# Antibody Fv variants against Mesorhizobium plastocyanin

The target was plastocyanin from Mesorhizobium: MSAKIDRRLALQIGALALSAAAFGEKRAFADGKVTQIKVGKSADGSMGFDPKEVTITAGDTVEWSNETTFEHTVTPDADSTGKFEGTDSLKPKQKYSTTIKASADPIHYHCDFHPTMKGTIIVK

The starting Fv, numbered sequentially along each chain, was: VH: EVQLVQSGAEVKKPGESLKISCKGSGYNFTDSWIGWVRQMPGKGLEWMGIIFPRRSIIRYSPSFQGQVTISADKSISTAYLQWSSLKASDTAMYYCAREVYNDFVEPYFAYWGQGTLVTVSS VL: QSVLTQPPSVSGAPGQRVTISCTGSSSNIGAGNFVHWYQQLPGTAPKLLIYGNNNRPSGVPDRFSGSKSGTSASLAITGLQSEDEADYYCQSRESLNNIRVFGGGTKLTVL

Modelled complex:
Amino acid sequence: MSAKIDRRLALQIGALALSAAAFGEKRAFADGKVTQIKVGKSADGSMGFDPKEVTITAGDTVEWSNETTFEHTVTPDADSTGKFEGTDSLKPKQKYSTTIKASADPIHYHCDFHPTMKGTIIVK
Amino acid sequence: EVQLVQSGAEVKKPGESLKISCKGSGYNFTDSWIGWVRQMPGKGLEWMGIIFPRRSIIRYSPSFQGQVTISADKSISTAYLQWSSLKASDTAMYYCAREVYNDFVEPYFAYWGQGTLVTVSS
Amino acid sequence: QSVLTQPPSVSGAPGQRVTISCTGSSSNIGAGNFVHWYQQLPGTAPKLLIYGNNNRPSGVPDRFSGSKSGTSASLAITGLQSEDEADYYCQSRESLNNIRVFGGGTKLTVL
Repeated sequence: MSAKIDRRLALQIGALALSAAAFGEKRAFADGKVTQIKVGKSADGSMGFDPKEVTITAGDTVEWSNETTFEHTVTPDADSTGKFEGTDSLKPKQKYSTTIKASADPIHYHCDFHPTMKGTIIVK
Repeated sequence: EVQLVQSGAEVKKPGESLKISCKGSGYNFTDSWIGWVRQMPGKGLEWMGIIFPRRSIIRYSPSFQGQVTISADKSISTAYLQWSSLKASDTAMYYCAREVYNDFVEPYFAYWGQGTLVTVSS
Repeated sequence: QSVLTQPPSVSGAPGQRVTISCTGSSSNIGAGNFVHWYQQLPGTAPKLLIYGNNNRPSGVPDRFSGSKSGTSASLAITGLQSEDEADYYCQSRESLNNIRVFGGGTKLTVL
């Protein structure tokens, strides 16, 4: 048995794959509550994030689910760069999740492909 | 006025590389998808792929994935289509086109370049 | 072979009405996706003619109209004129992979 699991792989392991290693599990680990955001059509027929604003606790996970037939992005606004990574591709029926850490300011995001699609995450 | 101006016609031999250009003006270049469309002699239009210049997000038609490279230089409002090794079957007219978007209608190619004729012969 | 099927050619006399069909499938037009139409005059680049099934951009005469039903779309041209002689392409997208797809094109001849 390997004497030590590499921290970059914190998870593996070896043979086994092991292994399920503690480090790997850390990377796969979601703590806290999951808040759902739908990407869908609003009552007026336009595409949008629903809810447009969510309030969460630091450490919660936010999950976007694309319920439209069009590809979208989840992109932090310039004032929110680094608050989460986002995704350049959220295809129909796909989901994207990220854990959100503490932030004193609201986190703003948008879809690059649809300039009026905007959303806000408030961390209490 | 929105304009898309493409680089001039090219005559090349098989195996040569080529990069053709499409310069956009009269709008915010980084806020629109620019697509590339091939038209082989006597044939219809074929969508090759598309780029969103602000973040260089690129999508290819499966038929063209790995066959060409789409790129953009947003500092000079220019999109590119590039081959590393041309084939005779690449002989065609190539158009760039700008997609226009609104919240109610899926994007459509509202503005087209004049075309770049690429001729590849041995 | 194109994903969207158009007749290879249609013809009509000046003043007549012609229609050009565009037949797709449940993965594109039948999924509710919009259809756009482009006119390509001989020796020129394509030009937007109709967008969003039935909208005319500025400068397109009202004798051009579009419609969509089920898995198909149609371009109608009334009051046919000699300058309408061109190739016409419909365009939509595949829903799941967001690939843009063109019809094979229809050559309109004015007799």

All structures and outcomes below were computed predictions, not laboratory measurements.

## Round 1: light-chain S95F

The predicted interaction with the target benefited from light-chain S95F. The CDR-L3 serine had only grazed target T69 and P92, whereas phenylalanine packed against both and reached K93, suggesting that the ring covered otherwise unused surface. Light-chain L96 also met target K93, and hydrogen bonds formed from light-chain N98 to target E71 and from heavy-chain E106 to target H114. This variant became the running best.

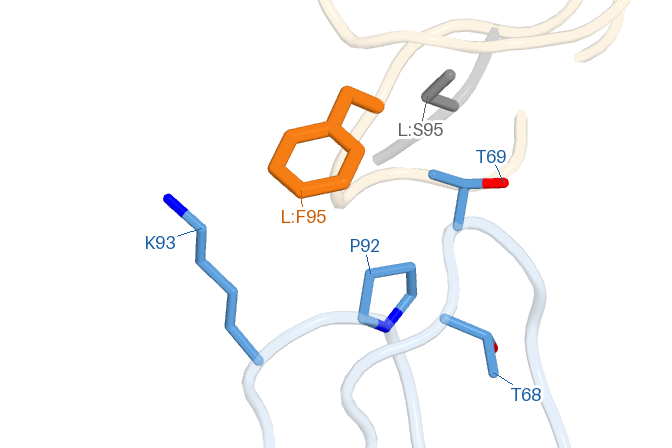
Light-chain S95F, with the old side chain gray, the new one orange, and target T68, T69, P92 and K93 blue. Throughout, dashed lines are the polar contacts of just the one model drawn; the text counts only contacts that most of the models share.

## Round 2: heavy-chain E106I

When heavy-chain E106I was introduced into the running best, predicted binding declined. The CDR-H3 glutamate had rested against target M47 and F70 and hydrogen-bonded to H114; isoleucine merely brushed F70. Heavy-chain D103 and F104 lost contacts while V105 and R54 gained some, so removing the polar group may have unsettled the loop. The mutation was dropped.

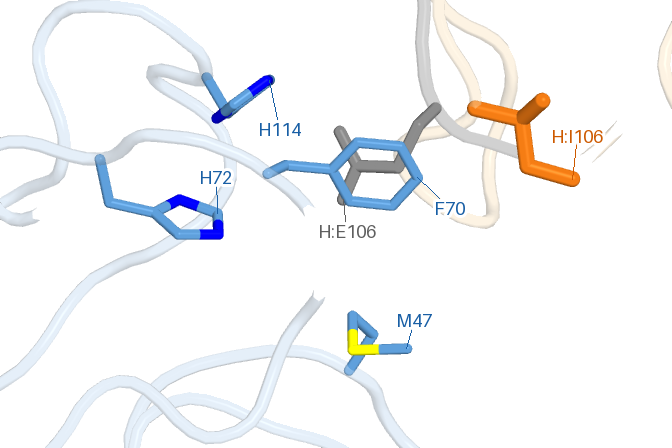
Heavy-chain E106I with target M47, F70, H72 and H114.

## Round 3: heavy-chain F52Y and light-chain F95S

The variant with heavy-chain F52Y and light-chain F95S was predicted to bind far worse. Heavy-chain F52 in CDR-H2 had contacted target D112 and F113, and light-chain F95 had covered target T69, P92 and K93. The variant could not be placed reliably and was discarded. The loss exceeded the gain from round 1, hinting that the added hydroxyl also carried a cost.

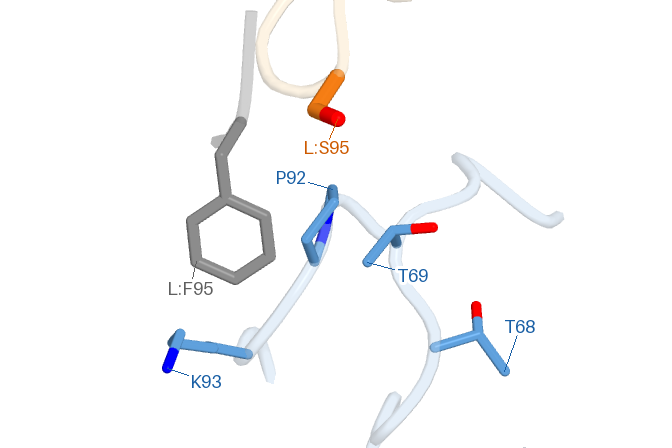
Light-chain F95S with target T68, T69, P92 and K93.

## Round 4: heavy-chain R55K

In the modelled complex, heavy-chain R55K was an affinity-neutral change. Lysine kept this CDR-H2 position's salt bridge to target D112 and added one to D88, but lost the hydrogen bond to T75. Light-chain L96 also parted from target K93. These changes may have cancelled out, and the running best stood.

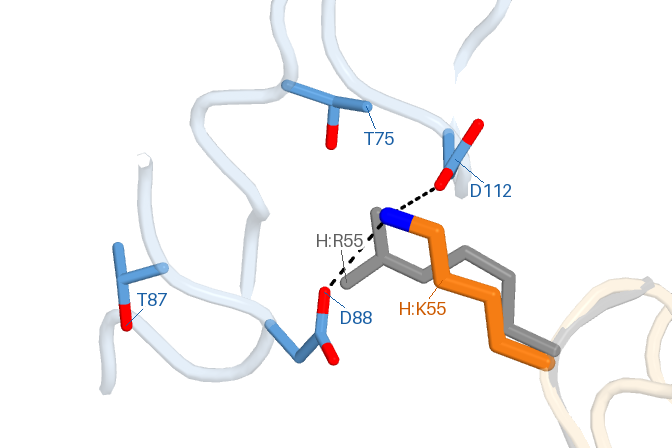
Heavy-chain R55K with target T75, T87, D88 and D112.

## Round 5: light-chain N33E

For light-chain N33E, computed affinity was far lower than that of the running best. The CDR-L1 asparagine had made only glancing contact with target T69, and the variant gave no dependable binding arrangement. A negative charge may be poorly tolerated here, but the contacts did not explain so large a loss. The mutation was not kept.

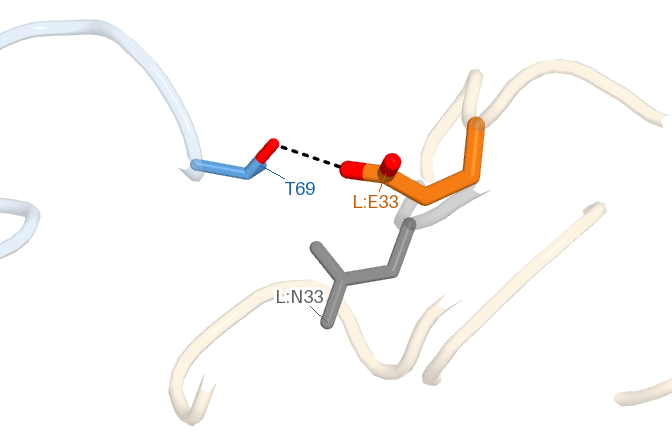
Light-chain N33E beside target T69.

## Round 6: heavy-chain R55K and light-chain N33V

The modelled interaction benefited from heavy-chain R55K together with light-chain N33V. The lysine formed salt bridges with target D88 and D112, this time retaining the hydrogen bond to T75. Valine packed against target T69, which asparagine had scarcely reached, and heavy-chain E106 moved its hydrogen bond from target H114 to T69. Because R55K alone had been neutral, the gain probably depended on the valine. Both mutations entered the running best.

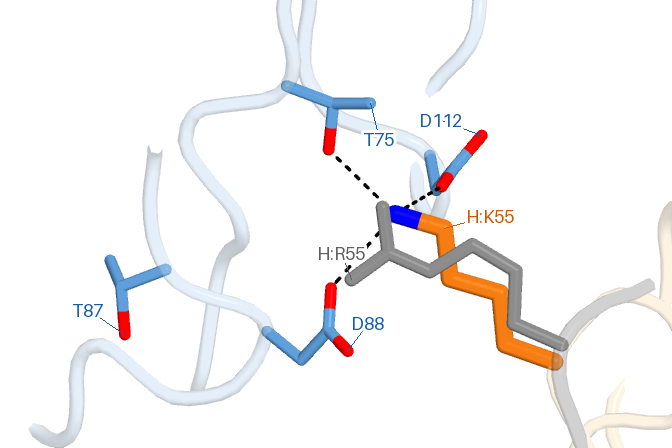
Heavy-chain R55K near target T75, T87, D88 and D112.

## Round 7: heavy-chain D103L

When heavy-chain D103L was introduced, predicted binding held steady. Leucine gave up this CDR-H3 position's hydrogen bond to target T116 but preserved the packing on S46 and the backbone-to-backbone hydrogen bond with M47. Light-chain N98 gained contact with target F70. The backbone at heavy-chain 103 seemed to matter more than the side chain, and the running best was unchanged.

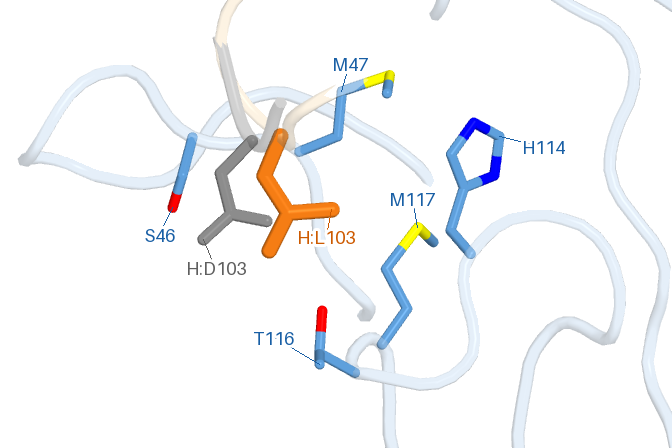
Heavy-chain D103L with target S46, M47 and T116.

## Round 8: heavy-chain D103S and light-chain N98S

The variant with heavy-chain D103S and light-chain N98S was expected to bind about equally well. Heavy-chain S103 kept only the backbone bond to target M47, and light-chain S98 in CDR-L3 lost the hydrogen bond to target E71. A new hydrogen bond from heavy-chain Y101 to the target T116 backbone may have compensated. Neither mutation was carried forward.

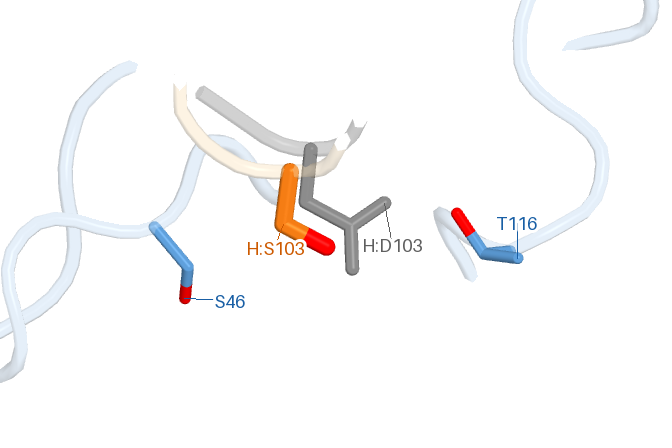
Heavy-chain D103S with target S46 and T116.

## Round 9: light-chain R93V and R100V

With light-chain R93V and R100V, predicted affinity was far lower. In CDR-L3, R93 had hydrogen-bonded to the target T69 backbone and lain against target F70, which light-chain R100 only skimmed. Neither valine held a lasting contact, and the Fv shifted on the target. Losing the long reach of light-chain R93 was the likelier cause, although neither mutation was tested alone. Both were dropped.

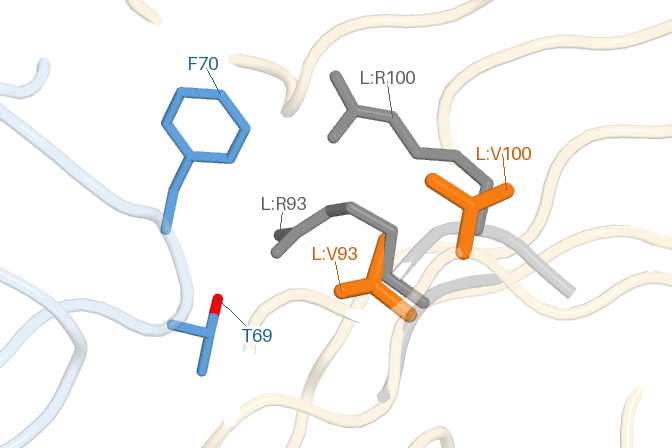
Light-chain R93V and R100V with target T69 and F70.

## Round 10: heavy-chain F52R and light-chain L96K

The predicted interaction suffered greatly with heavy-chain F52R and light-chain L96K. Arginine still contacted target D112 and F113, but neighbouring heavy-chain R54 lost its hydrogen bond to the D112 backbone. In CDR-L3, lysine abandoned the leucine's contacts with target P92 and K93, possibly repelled by the like charge. Extra packing by heavy-chain Y101 and D103 did not offset this. The cost could not be assigned to either mutation, and neither was kept.

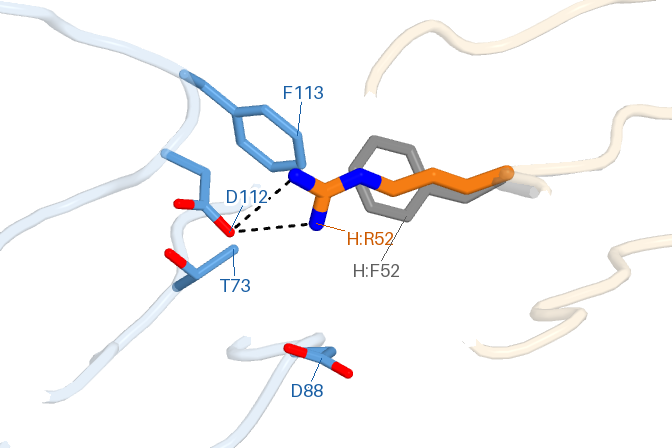
Heavy-chain F52R with target T73, D88, D112 and F113, the old binder superimposed on the new pose.

## Round 11: heavy-chain W33Y and F104V

The variant with heavy-chain W33Y and F104V was predicted to bind worse. The CDR-H1 tyrosine retained contact with target F113 and added F70, while the CDR-H3 valine still met target G45 and S46. Heavy-chain Y101 left target P115 to engage F113. Smaller side chains may have filled the interface less well, but the contacts gave no clear explanation. The running best stood.

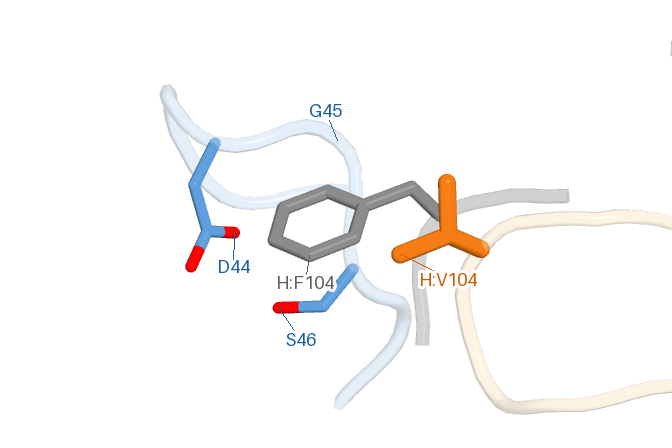
Heavy-chain F104V with target D44, G45 and S46.

## Round 12: light-chain V33W and N98E

In the modelled complex, light-chain V33W with N98E was a strongly affinity-reducing change. The valine had packed against target T69 and the asparagine had hydrogen-bonded to target E71; their replacements yielded no trustworthy pose. Tryptophan may have crowded T69, or glutamate may have repelled E71. The pair was discarded.

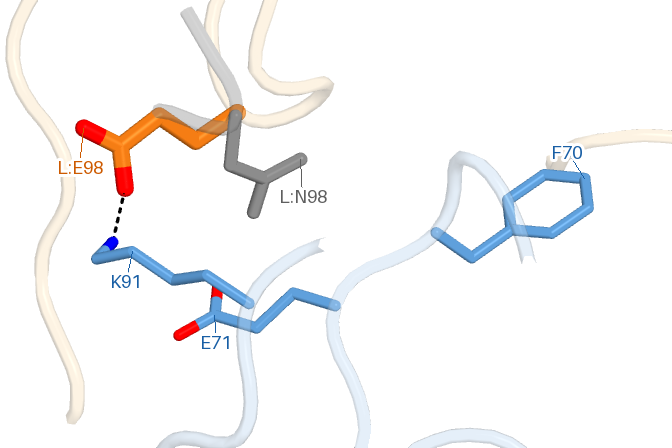
Light-chain N98E with target F70, E71 and K91.

## Round 13: heavy-chain R54K and light-chain V33T

For heavy-chain R54K with light-chain V33T, computed affinity was similar to that of the running best. The CDR-H2 lysine preserved the salt bridge to target D112, though not the hydrogen bond to its backbone. Threonine, branched like valine, still sat against target T69. Conserving charge at one site and shape at the other apparently sufficed. Neither mutation was adopted.

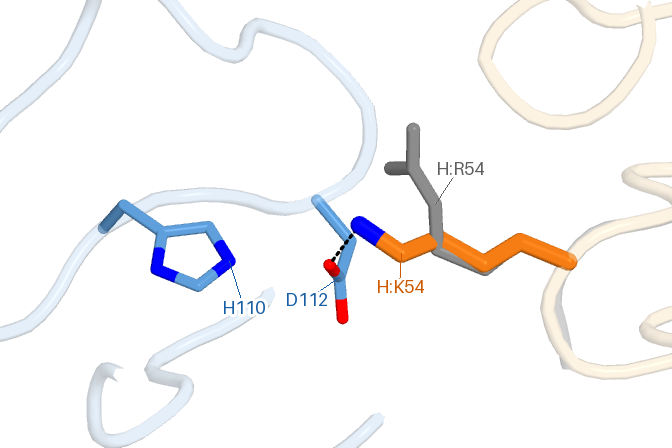
Heavy-chain R54K with target H110 and D112.

## Round 14: heavy-chain Y101W and D103S

The predicted interaction was essentially unaffected by heavy-chain Y101W and D103S in CDR-H3. Tryptophan covered target H114 and P115 as tyrosine had, suggesting that either ring suited this patch. Serine lost the hydrogen bond to target T116 but kept the contacts with S46 and M47. The running best was retained.

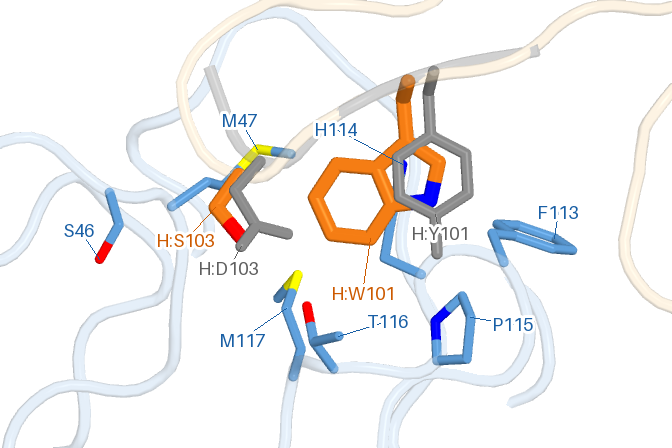
Heavy-chain Y101W and D103S with target S46, M47, H114, P115 and T116.

## Round 15: heavy-chain R54Q and Y101D

When heavy-chain R54Q and Y101D were introduced, predicted binding declined sharply. Glutamine lost the salt bridge and hydrogen bond to target D112, while aspartate hydrogen-bonded to target H114 but no longer covered P115. Heavy-chain K55 also lost its salt bridge to target D88, and heavy-chain D103 its backbone bond to target M47. The missing charge, the missing ring or both could have been responsible. Both mutations were dropped.

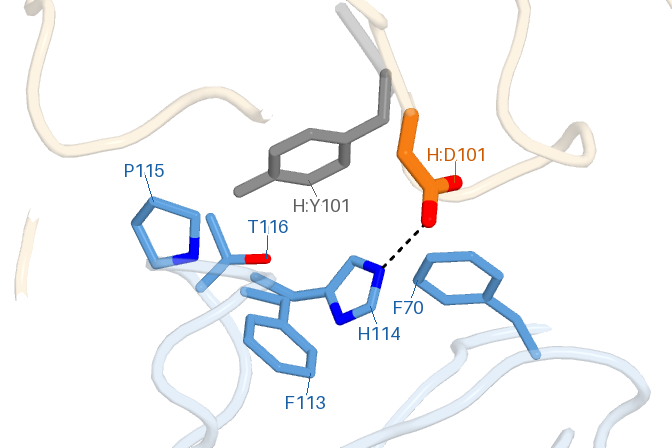
Heavy-chain Y101D with target F113, H114 and P115.

## Round 16: light-chain F95Y and N97E

The variant with light-chain F95Y and N97E was expected to bind better. Tyrosine stayed against target T69 and P92 but lost K93. The CDR-L3 asparagine had made no persistent contact, whereas glutamate formed a salt bridge with target K91. This new charge pair plausibly drove the gain, although it was not tested alone. The variant became the running best.

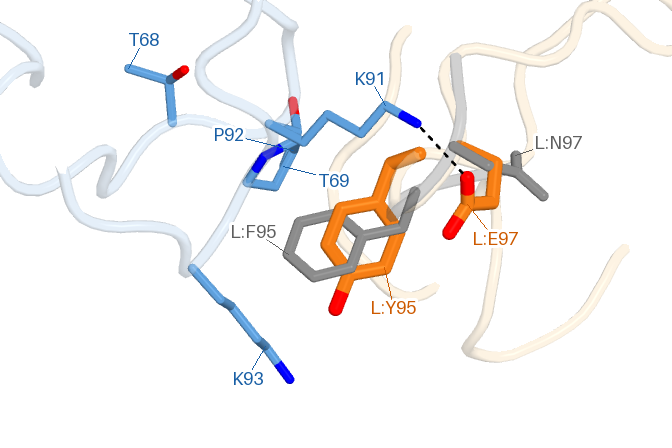
Light-chain F95Y and N97E with target T69, K91, P92 and K93.

## Round 17: heavy-chain F104Y

Heavy-chain F104Y was modelled as an affinity-neutral change. Both rings lay along target D44, G45 and S46, and the added hydroxyl apparently found no partner. The mutation was not carried forward.

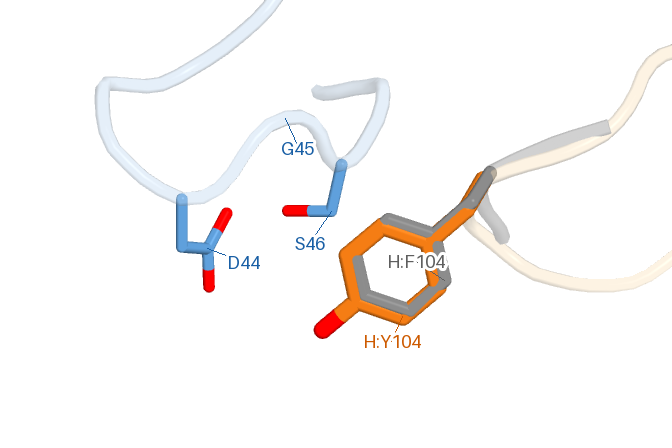
Heavy-chain F104Y with target D44, G45 and S46.

## Final design: heavy-chain R55K with light-chain N33V, S95Y and N97E

The round 16 variant was the best overall. It was predicted to bind far better than the starting Fv, with moderate confidence in its modelled interface.

Its sequence was: VH: EVQLVQSGAEVKKPGESLKISCKGSGYNFTDSWIGWVRQMPGKGLEWMGIIFPRKSIIRYSPSFQGQVTISADKSISTAYLQWSSLKASDTAMYYCAREVYNDFVEPYFAYWGQGTLVTVSS VL: QSVLTQPPSVSGAPGQRVTISCTGSSSNIGAGVFVHWYQQLPGTAPKLLIYGNNNRPSGVPDRFSGSKSGTSASLAITGLQSEDEADYYCQSREYLENIRVFGGGTKLTVL

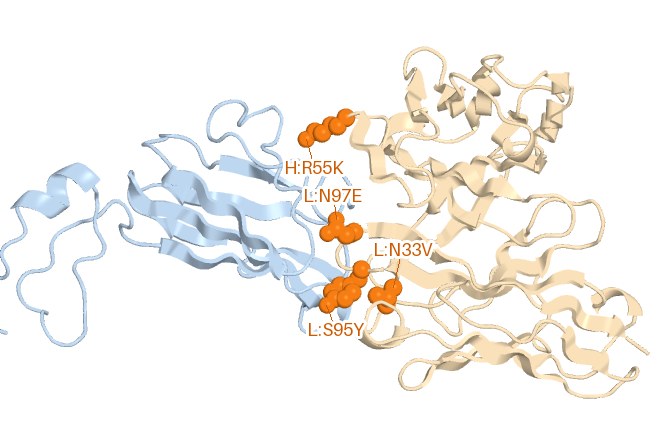
The final complex, with the target pale blue, the binder pale orange and side chains that differ from the start as orange spheres.

## What the predictions favored

On the heavy chain, the predictions favored positive side chains at 54 and 55, facing the acidic patch of target D88 and D112. They also favored aromatic packing: heavy-chain W33 and F52 on target F113, tyrosine or tryptophan at heavy-chain 101 on target H114 and P115, and phenylalanine or tyrosine at heavy-chain 104 along target D44 to S46. Heavy-chain 106 preferred glutamate to isoleucine, whereas 103, bonded through its backbone, tolerated leucine and serine.

On the light chain, the favored designs surrounded target T69 with a small branched residue at 33, arginine at 93 and an aromatic ring at 95. They also placed light-chain L96 against target K93 and an acid at light-chain 97 opposite target K91.

The predictions argued most directly against glutamate at light-chain 33 and isoleucine at heavy-chain 106. Paired mutations, which gave less certain evidence, also disfavored replacing heavy-chain F52, shrinking the other heavy-chain aromatics, neutralizing heavy-chain R54 or light-chain R93, adding bulk at light-chain 33, and placing like charges beside target E71 or K93.